Scientist: The target is a polymerase nucleotidyl transferase domain-containing protein: MSEKPEKTLYENQAEIWENAKKFLVEMVEDKPVVQEALVWASLAEGKFGLYEQEYRGQEGSDIDLVIVTDENYELPPEWKFTTVEKSCFDLYRVGKFMHEGHKHPIDGLIVFPSRHSLQEIRDMLSDRSKSVYLKSGESILNQYEDHSKK

The starting minibinder is: FRLYDADGEPLSVENLRLITAKYKEWQKKGKLPPSQKEILAYILKNFRDLFSAEEIAEMEAILQ

The two are predicted to dock like this:
Amino acid sequence: MSEKPEKTLYENQAEIWENAKKFLVEMVEDKPVVQEALVWASLAEGKFGLYEQEYRGQEGSDIDLVIVTDENYELPPEWKFTTVEKSCFDLYRVGKFMHEGHKHPIDGLIVFPSRHSLQEIRDMLSDRSKSVYLKSGESILNQYEDHSKK
Amino acid sequence: FRLYDADGEPLSVENLRLITAKYKEWQKKGKLPPSQKEILAYILKNFRDLFSAEEIAEMEAILQ
């Protein structure tokens, strides 16, 4: 059973985007294990909302992050492994965001630049129309692209 | 560790097989990251009854 129920979008996507982005930046900014982070899918696309009925134990949209880290770092102990997405990316529950009394879980897809190919990362991101950086010190994706030509 | 996927559903045998196959491939290419060895060990400890004896032996070999 994988069919999603119909979703009613929140009326003011710009407001929820601003509030969620502020929360997400604060969550990742001071964690060295998070070298880069972006948000993608529903939130970045302005499609954040509530399902007409509970779906997979959730009231509505989740917040989806891509988190770039070094494979030698230990992930924060409060992050909980859930599954593997797209056959190669580990998915962790990394927090929750509350909006108007509704819980929206935050999931992070973990990227190891030394293990994931540039093509795998691009294919993952191309499933959705938009992504927005939350933390971009050095661009690991740009550095990875340069190496992937070899 | 959670007992459910990101959508709140129990981990399926298909998902556990995909995880095992991915980690076998990466182990062949070089040592698995600590986080992935932890995940495999957790799966073996808590979901043993979902796997054949052959699958369990493969997982144990990776974790050795």

Where does it sit?

Colleague: Against target strand residues including Phe81, Val84 and Asp90, and a loop carrying Phe112 and Arg115. All structures and outcomes here are computed, not measured.

Scientist: The first step changes the binder by p.Phe1Met + p.Leu11Asn + p.Gln36His. Phe1 touches target Phe81, Leu11 touches Thr83, and Gln36 hydrogen-bonds to Asp90 beside Phe112. How does the bound state respond?

Colleague: It is predicted to be destabilised, with no reliable pose. Histidine may not reproduce glutamine's hydrogen bond, though any of the three could be responsible.

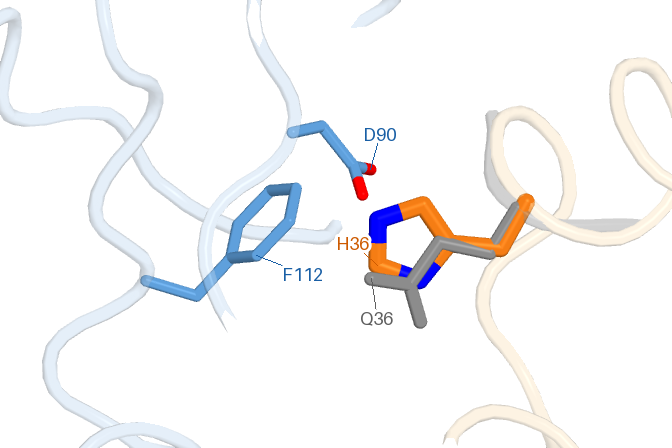
p.Gln36His overlaid on the earlier pose near Asp90 and Phe112, with old side chain gray, new orange and target blue. Here and below, any dashes link polar atoms that lie close in one sampled model; the text goes by what most predictions agree on, which may be fewer bonds.

Scientist: Binder Ile19 rests on target Phe81 and Val84, Leu11 meets Thr83, Leu32 grazes Arg115, and Ala61 has no steady partner. Does p.Leu11Tyr + p.Ile19Met + p.Leu32Ile + p.Ala61Glu strengthen binding?

Colleague: No, predicted binding weakens and placement is uncertain. That hydrophobic patch may prefer branched isoleucine to flexible methionine.

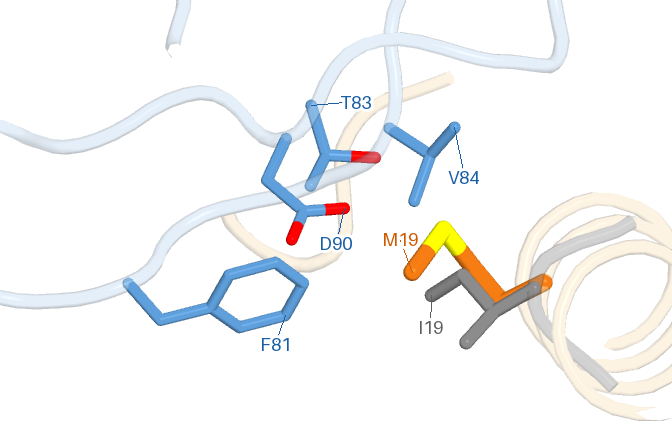
p.Ile19Met overlaid near target Phe81 and Val84.

Scientist: Should we expect improvement from p.Arg2Leu + p.Trp26Gln + p.Ile39Trp? Arg2 pairs backbones with target Phe81, Trp26 lies against Phe112, Arg115 and His116, and Ile39 touches Phe81.

Colleague: No, expect a decline, without a dependable pose. Glutamine lacks tryptophan's broad ring, while tryptophan at 39 may crowd Phe81.

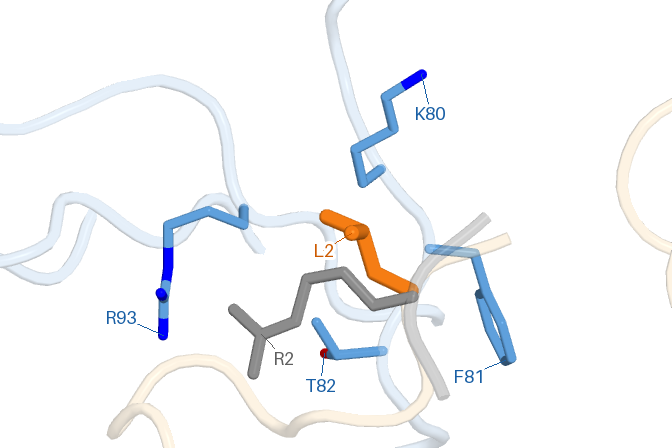
p.Arg2Leu overlaid near target Lys80, Phe81 and Arg93.

Scientist: I'm considering ordering p.Tyr23Lys + p.Leu32Arg + p.Ser35Ile. Tyr23 hydrogen-bonds to target Asp90, Leu32 brushes Arg115, and Ser35 skims Leu75 and Tyr92. Better or worse?

Colleague: Far worse in prediction, with no settled placement. Lysine may not replace tyrosine's bond, and arginine at 32 could repel target Arg115.

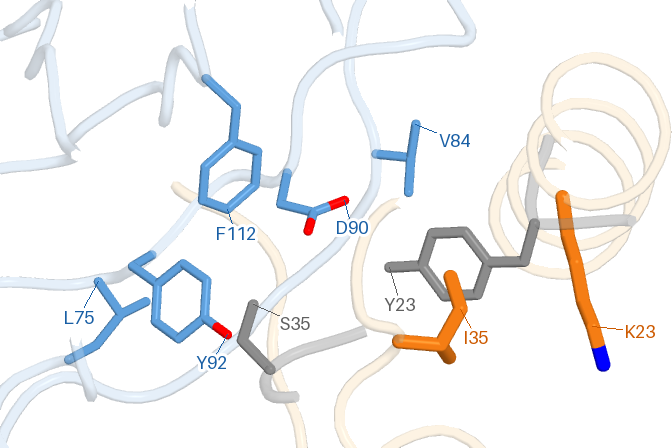
p.Ser35Ile and p.Tyr23Lys overlaid near target Leu75, Asp90 and Tyr92.

Scientist: Would p.Arg2Leu + p.Glu9Ala + p.Lys22Leu + p.Leu32Ile tighten the grip? Arg2 meets target Lys80, Phe81 and Arg93, Glu9 meets Arg56, and Leu32 grazes Arg115. Lys22 bonds to Cys88's backbone and salt-bridges Asp90.

Colleague: No, the modelled grip weakens greatly and the pose is unreliable. Leucine can make neither of Lys22's polar bonds, which may contribute.

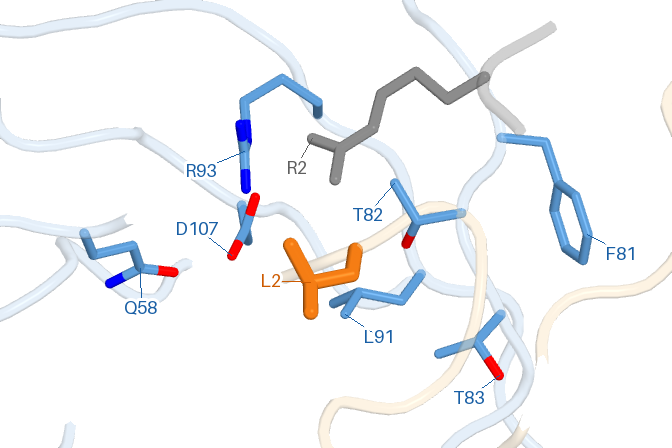
p.Arg2Leu overlaid near target Phe81, Thr82 and Arg93.

Scientist: What does p.Lys22Ala + p.Trp26Tyr + p.Lys31Phe + p.Pro33Phe do to the bound state? Lys22 holds target Cys88 and Asp90, Trp26 and Lys31 engage the Arg115 loop, and Pro33 touches Glu71.

Colleague: It is predicted to be less stable, with no trustworthy pose. Two positive charges disappear, and the phenylalanines may overfill the space beside that loop.

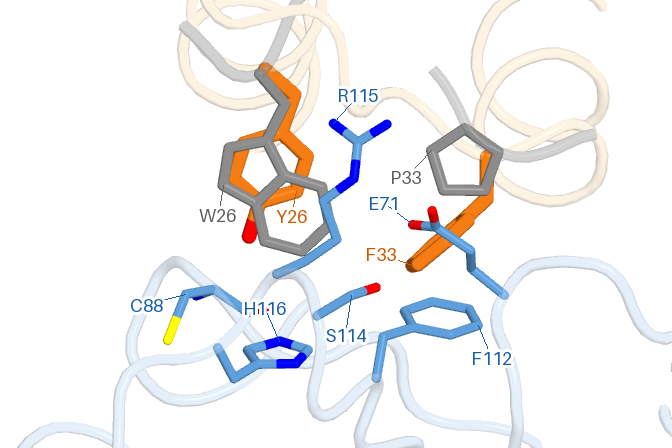
p.Trp26Tyr and p.Pro33Phe overlaid near target Glu71, Phe112 and Arg115.

Scientist: Does p.Ala6Val + p.Leu32Ser + p.Pro33Phe strengthen binding? Ala6 lightly touches target Gln58, Thr82, Thr83 and Leu91, Leu32 brushes Arg115, and Pro33 meets Glu71.

Colleague: No, computed binding is much weaker and placement is unresolved. Bulk at 33 is again a suspect, as is losing leucine from the binder's loop.

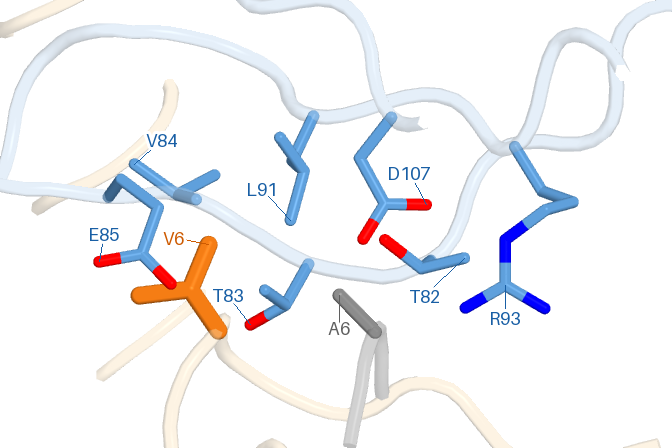
p.Ala6Val overlaid near target Thr82, Thr83 and Leu91.

Scientist: Should we expect improvement from p.Leu18Phe + p.Pro33Ala? Leu18, in the first helix, has no steady partner, and Pro33 rests on target Glu71.

Colleague: Yes, a large improvement is expected, and this becomes the baseline. Phe18 and Tyr23 now contact target Val84, and Ala33 contacts Phe112. Trp26 trades Phe112 for Cys88, and Leu32's backbone bonds to Arg115. The added ring probably buries Val84 while small alanine lets the loop settle, but their shares are unknown.

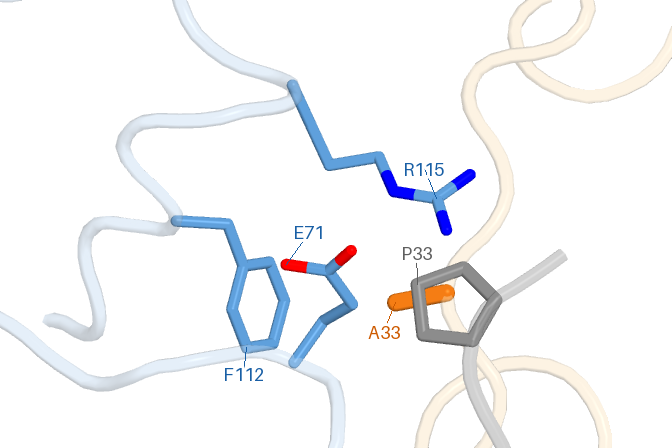
p.Pro33Ala near target Glu71, Phe112 and Arg115.

Scientist: Would p.Thr20Val + p.Ala21Ser + p.Lys24Val + p.Lys31Arg be a better or worse order? The first three positions lack steady contacts. Lys31 now hydrogen-bonds with target Arg115 and salt-bridges Glu120.

Colleague: Better, by prediction, so all four carry forward. Arg31 keeps the salt bridge and the bond to Arg115's backbone, and the others still have no partner. Arginine's broad charged group may suit this spot, but the contacts don't explain the gain.

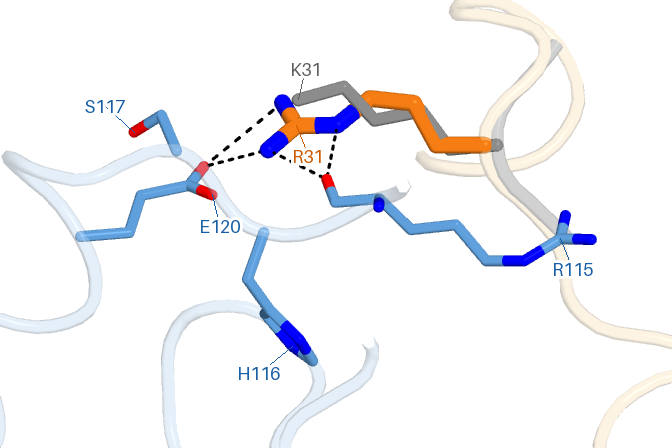
p.Lys31Arg near target Arg115 and Glu120.

Scientist: Would p.Asp5Asn + p.Glu38Lys tighten the grip? Asp5 grazes target Thr82, and Glu38, in the second helix, has no steady contact.

Colleague: No, predicted binding stays roughly level, so the baseline stands. Asn5 still grazes Thr82, and Lys38 gains a salt bridge to target Glu74. Water competes for such pairs, which may limit their value.

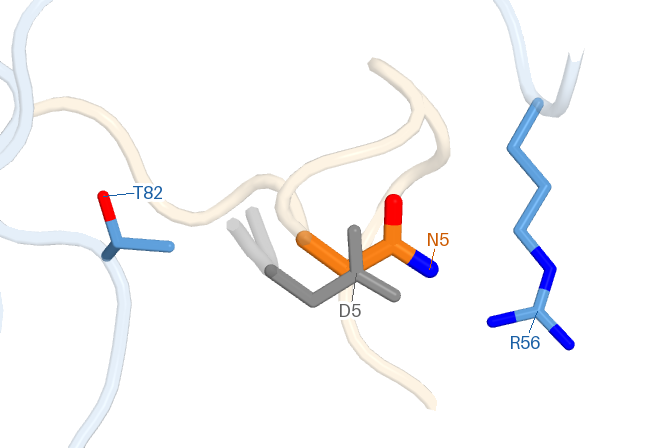
p.Asp5Asn near target Arg56 and Thr82.

Scientist: How does p.Asp5Asn + p.Val13Ala + p.Glu38Lys affect the bound state? That is the same pair, plus a change at Val13, which has no steady target contact.

Colleague: It is predicted to be stabilised, and all three join the baseline. Lys38 again pairs with target Glu74. Only Ala13 differs from the previous step, yet it gains no contact. Alanine may favor the binder's first helix, an indirect effect.

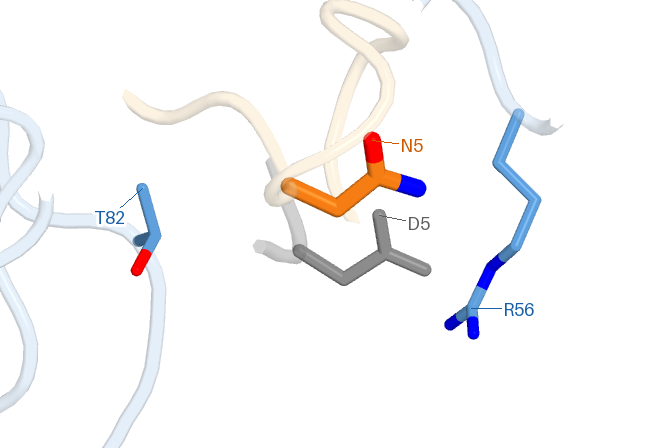
p.Asp5Asn beside target Arg56 and Thr82.

Scientist: Does p.Leu32Val + p.Ala33Met + p.Gln36Ala + p.Ile39Glu strengthen binding? Leu32's backbone bonds to target Arg115, Ala33 touches Phe112 and Arg115, Gln36 bonds to Cys88 and Asp90, and Ile39 meets Phe81.

Colleague: No, predicted binding falls sharply, leaving no credible pose. Likely costs include losing glutamine's hydrogen bonds, crowding position 33 and putting a charge against Phe81.

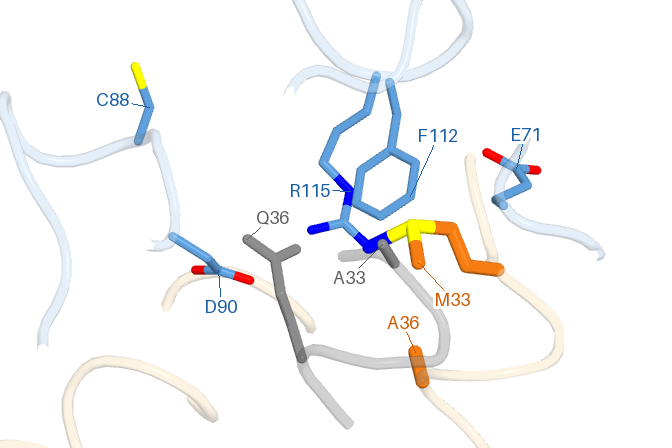
p.Ala33Met and p.Gln36Ala near target Asp90, Phe112 and Arg115.

Scientist: Should we expect improvement from p.Tyr4Arg + p.Arg31Glu + p.Lys38Ser? Tyr4 skims target Phe81 and Thr82, Arg31 holds Arg115 and Glu120, and Lys38 pairs with Glu74.

Colleague: No, expect a steep decline. Arg4 gains a backbone bond to target Thr82, but both salt bridges vanish, and Phe18 and Lys22 leave Val84. Glu31 only brushes Arg115, plausibly because target Glu120 repels it.

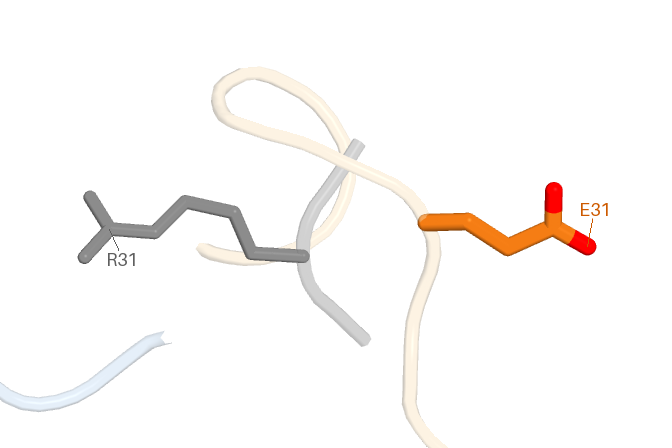
p.Arg31Glu with the old binder overlaid on the new pose and no target residue close enough to draw.

Scientist: Suppose I order p.Leu11Ser + p.Arg31Lys + p.Pro34Leu + p.Lys38Tyr. Leu11 grazes target Thr82, Pro34 grazes Arg115, and Arg31 and Lys38 salt-bridge Glu120 and Glu74. Better or worse?

Colleague: Worse, as modelled. Ser11 loses contact, Leu34 bonds to target Glu71 through the backbone, and Tyr38 hydrogen-bonds to Glu74. Lys31 stays on Arg115 but misses Glu120, and Ile19 leaves Val84. Lysine made that bridge earlier, so the neighboring changes may be displacing the loop.

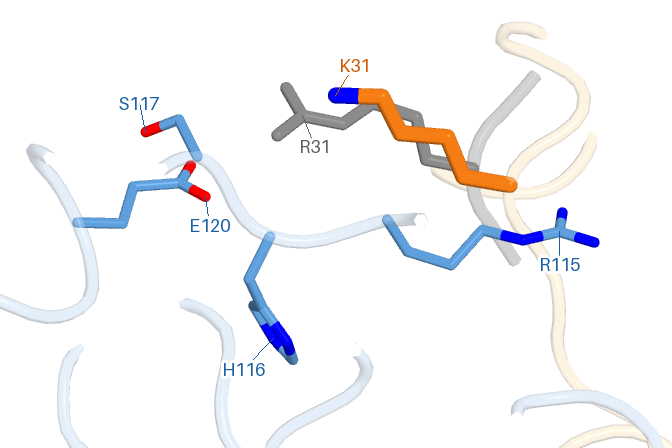
p.Arg31Lys near target Arg115 and Glu120.

Scientist: Would p.Ile19Ser + p.Leu32Arg tighten the grip? Ile19 covers target Phe81 and Val84, and Leu32's backbone bonds to Arg115.

Colleague: No, the predicted grip is far weaker, with no firm placement. Serine probably leaves the hydrophobic patch uncovered, while arginine brings like charge toward target Arg115.

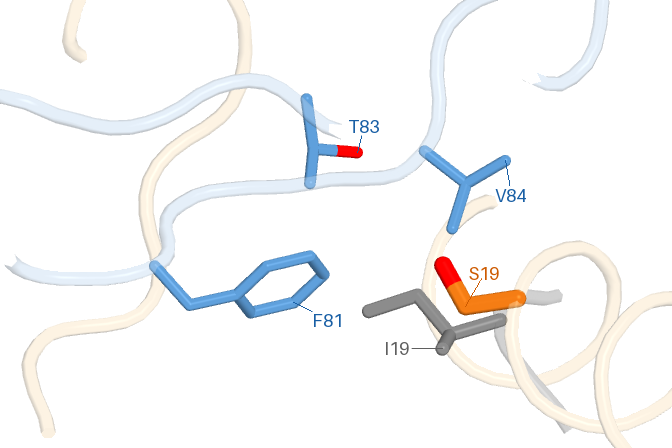
p.Ile19Ser near target Phe81, Thr83 and Val84.

Scientist: How does the bound state respond to p.Lys22Tyr + p.Leu32Ile + p.Pro34Val? Lys22 now rests on target Val84, while Leu32 bonds to Arg115 and Pro34 brushes it.

Colleague: It is predicted to be destabilised, and the pose shifts. Tyr22 reaches target Val84, Ser87 and Cys88, and Val34 meets Glu71, Asn72 and Glu74. But Trp26 loses Ser87 and Cys88, and positions 31 and 32 lose hydrogen bonds to Arg115. The new contacts seem to displace more useful ones.

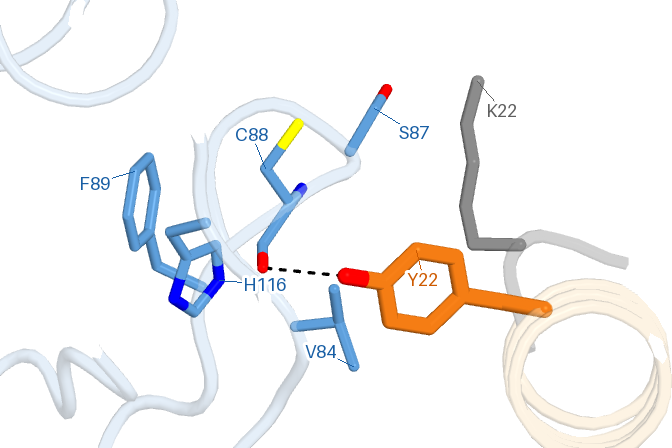
p.Lys22Tyr near target Val84, Ser87 and Cys88.

Scientist: Which design comes out best overall?

Colleague: The baseline carrying p.Asp5Asn + p.Val13Ala + p.Leu18Phe + p.Thr20Val + p.Ala21Ser + p.Lys24Val + p.Lys31Arg + p.Pro33Ala + p.Glu38Lys. It is predicted to bind far better than the start, with a confidently modelled interface: FRLYNADGEPLSAENLRFIVSKYVEWQKKGRLAPSQKKILAYILKNFRDLFSAEEIAEMEAILQ

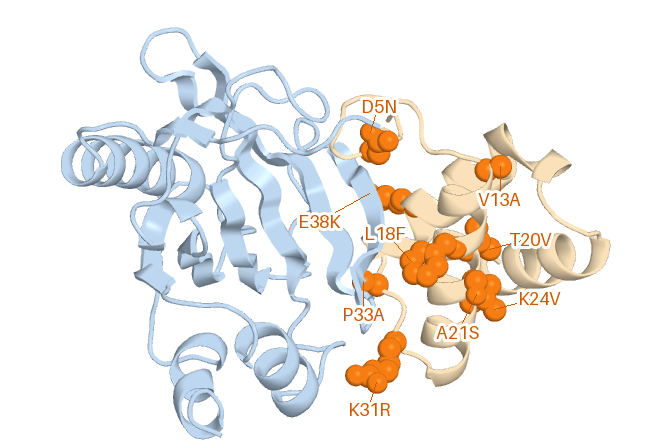
The final complex, target pale blue and binder pale orange, with changed side chains as orange spheres.

Scientist: So what does this target want?

Colleague: The predictions favor hydrophobic cover for target Phe81 and Val84, from binder Phe18, Ile19 and Ile39. They favor hydrogen bonds from Tyr23 and Gln36 to target Asp90, and Trp26's broad ring against Ser87, Cys88 and His116. The binder's loop does best with Arg31 facing Glu120, Leu32's backbone bonding to Arg115, and small Ala33 against Phe112. Lys38 complements target Glu74, though that bridge brings no clear gain by itself.

They disfavor polar residues at binder positions 19 and 39, negative charge at 31, bulk at 33, and replacing Lys22, Leu32 or Pro34. Those changes all come in groups, so each individual warning remains an inference.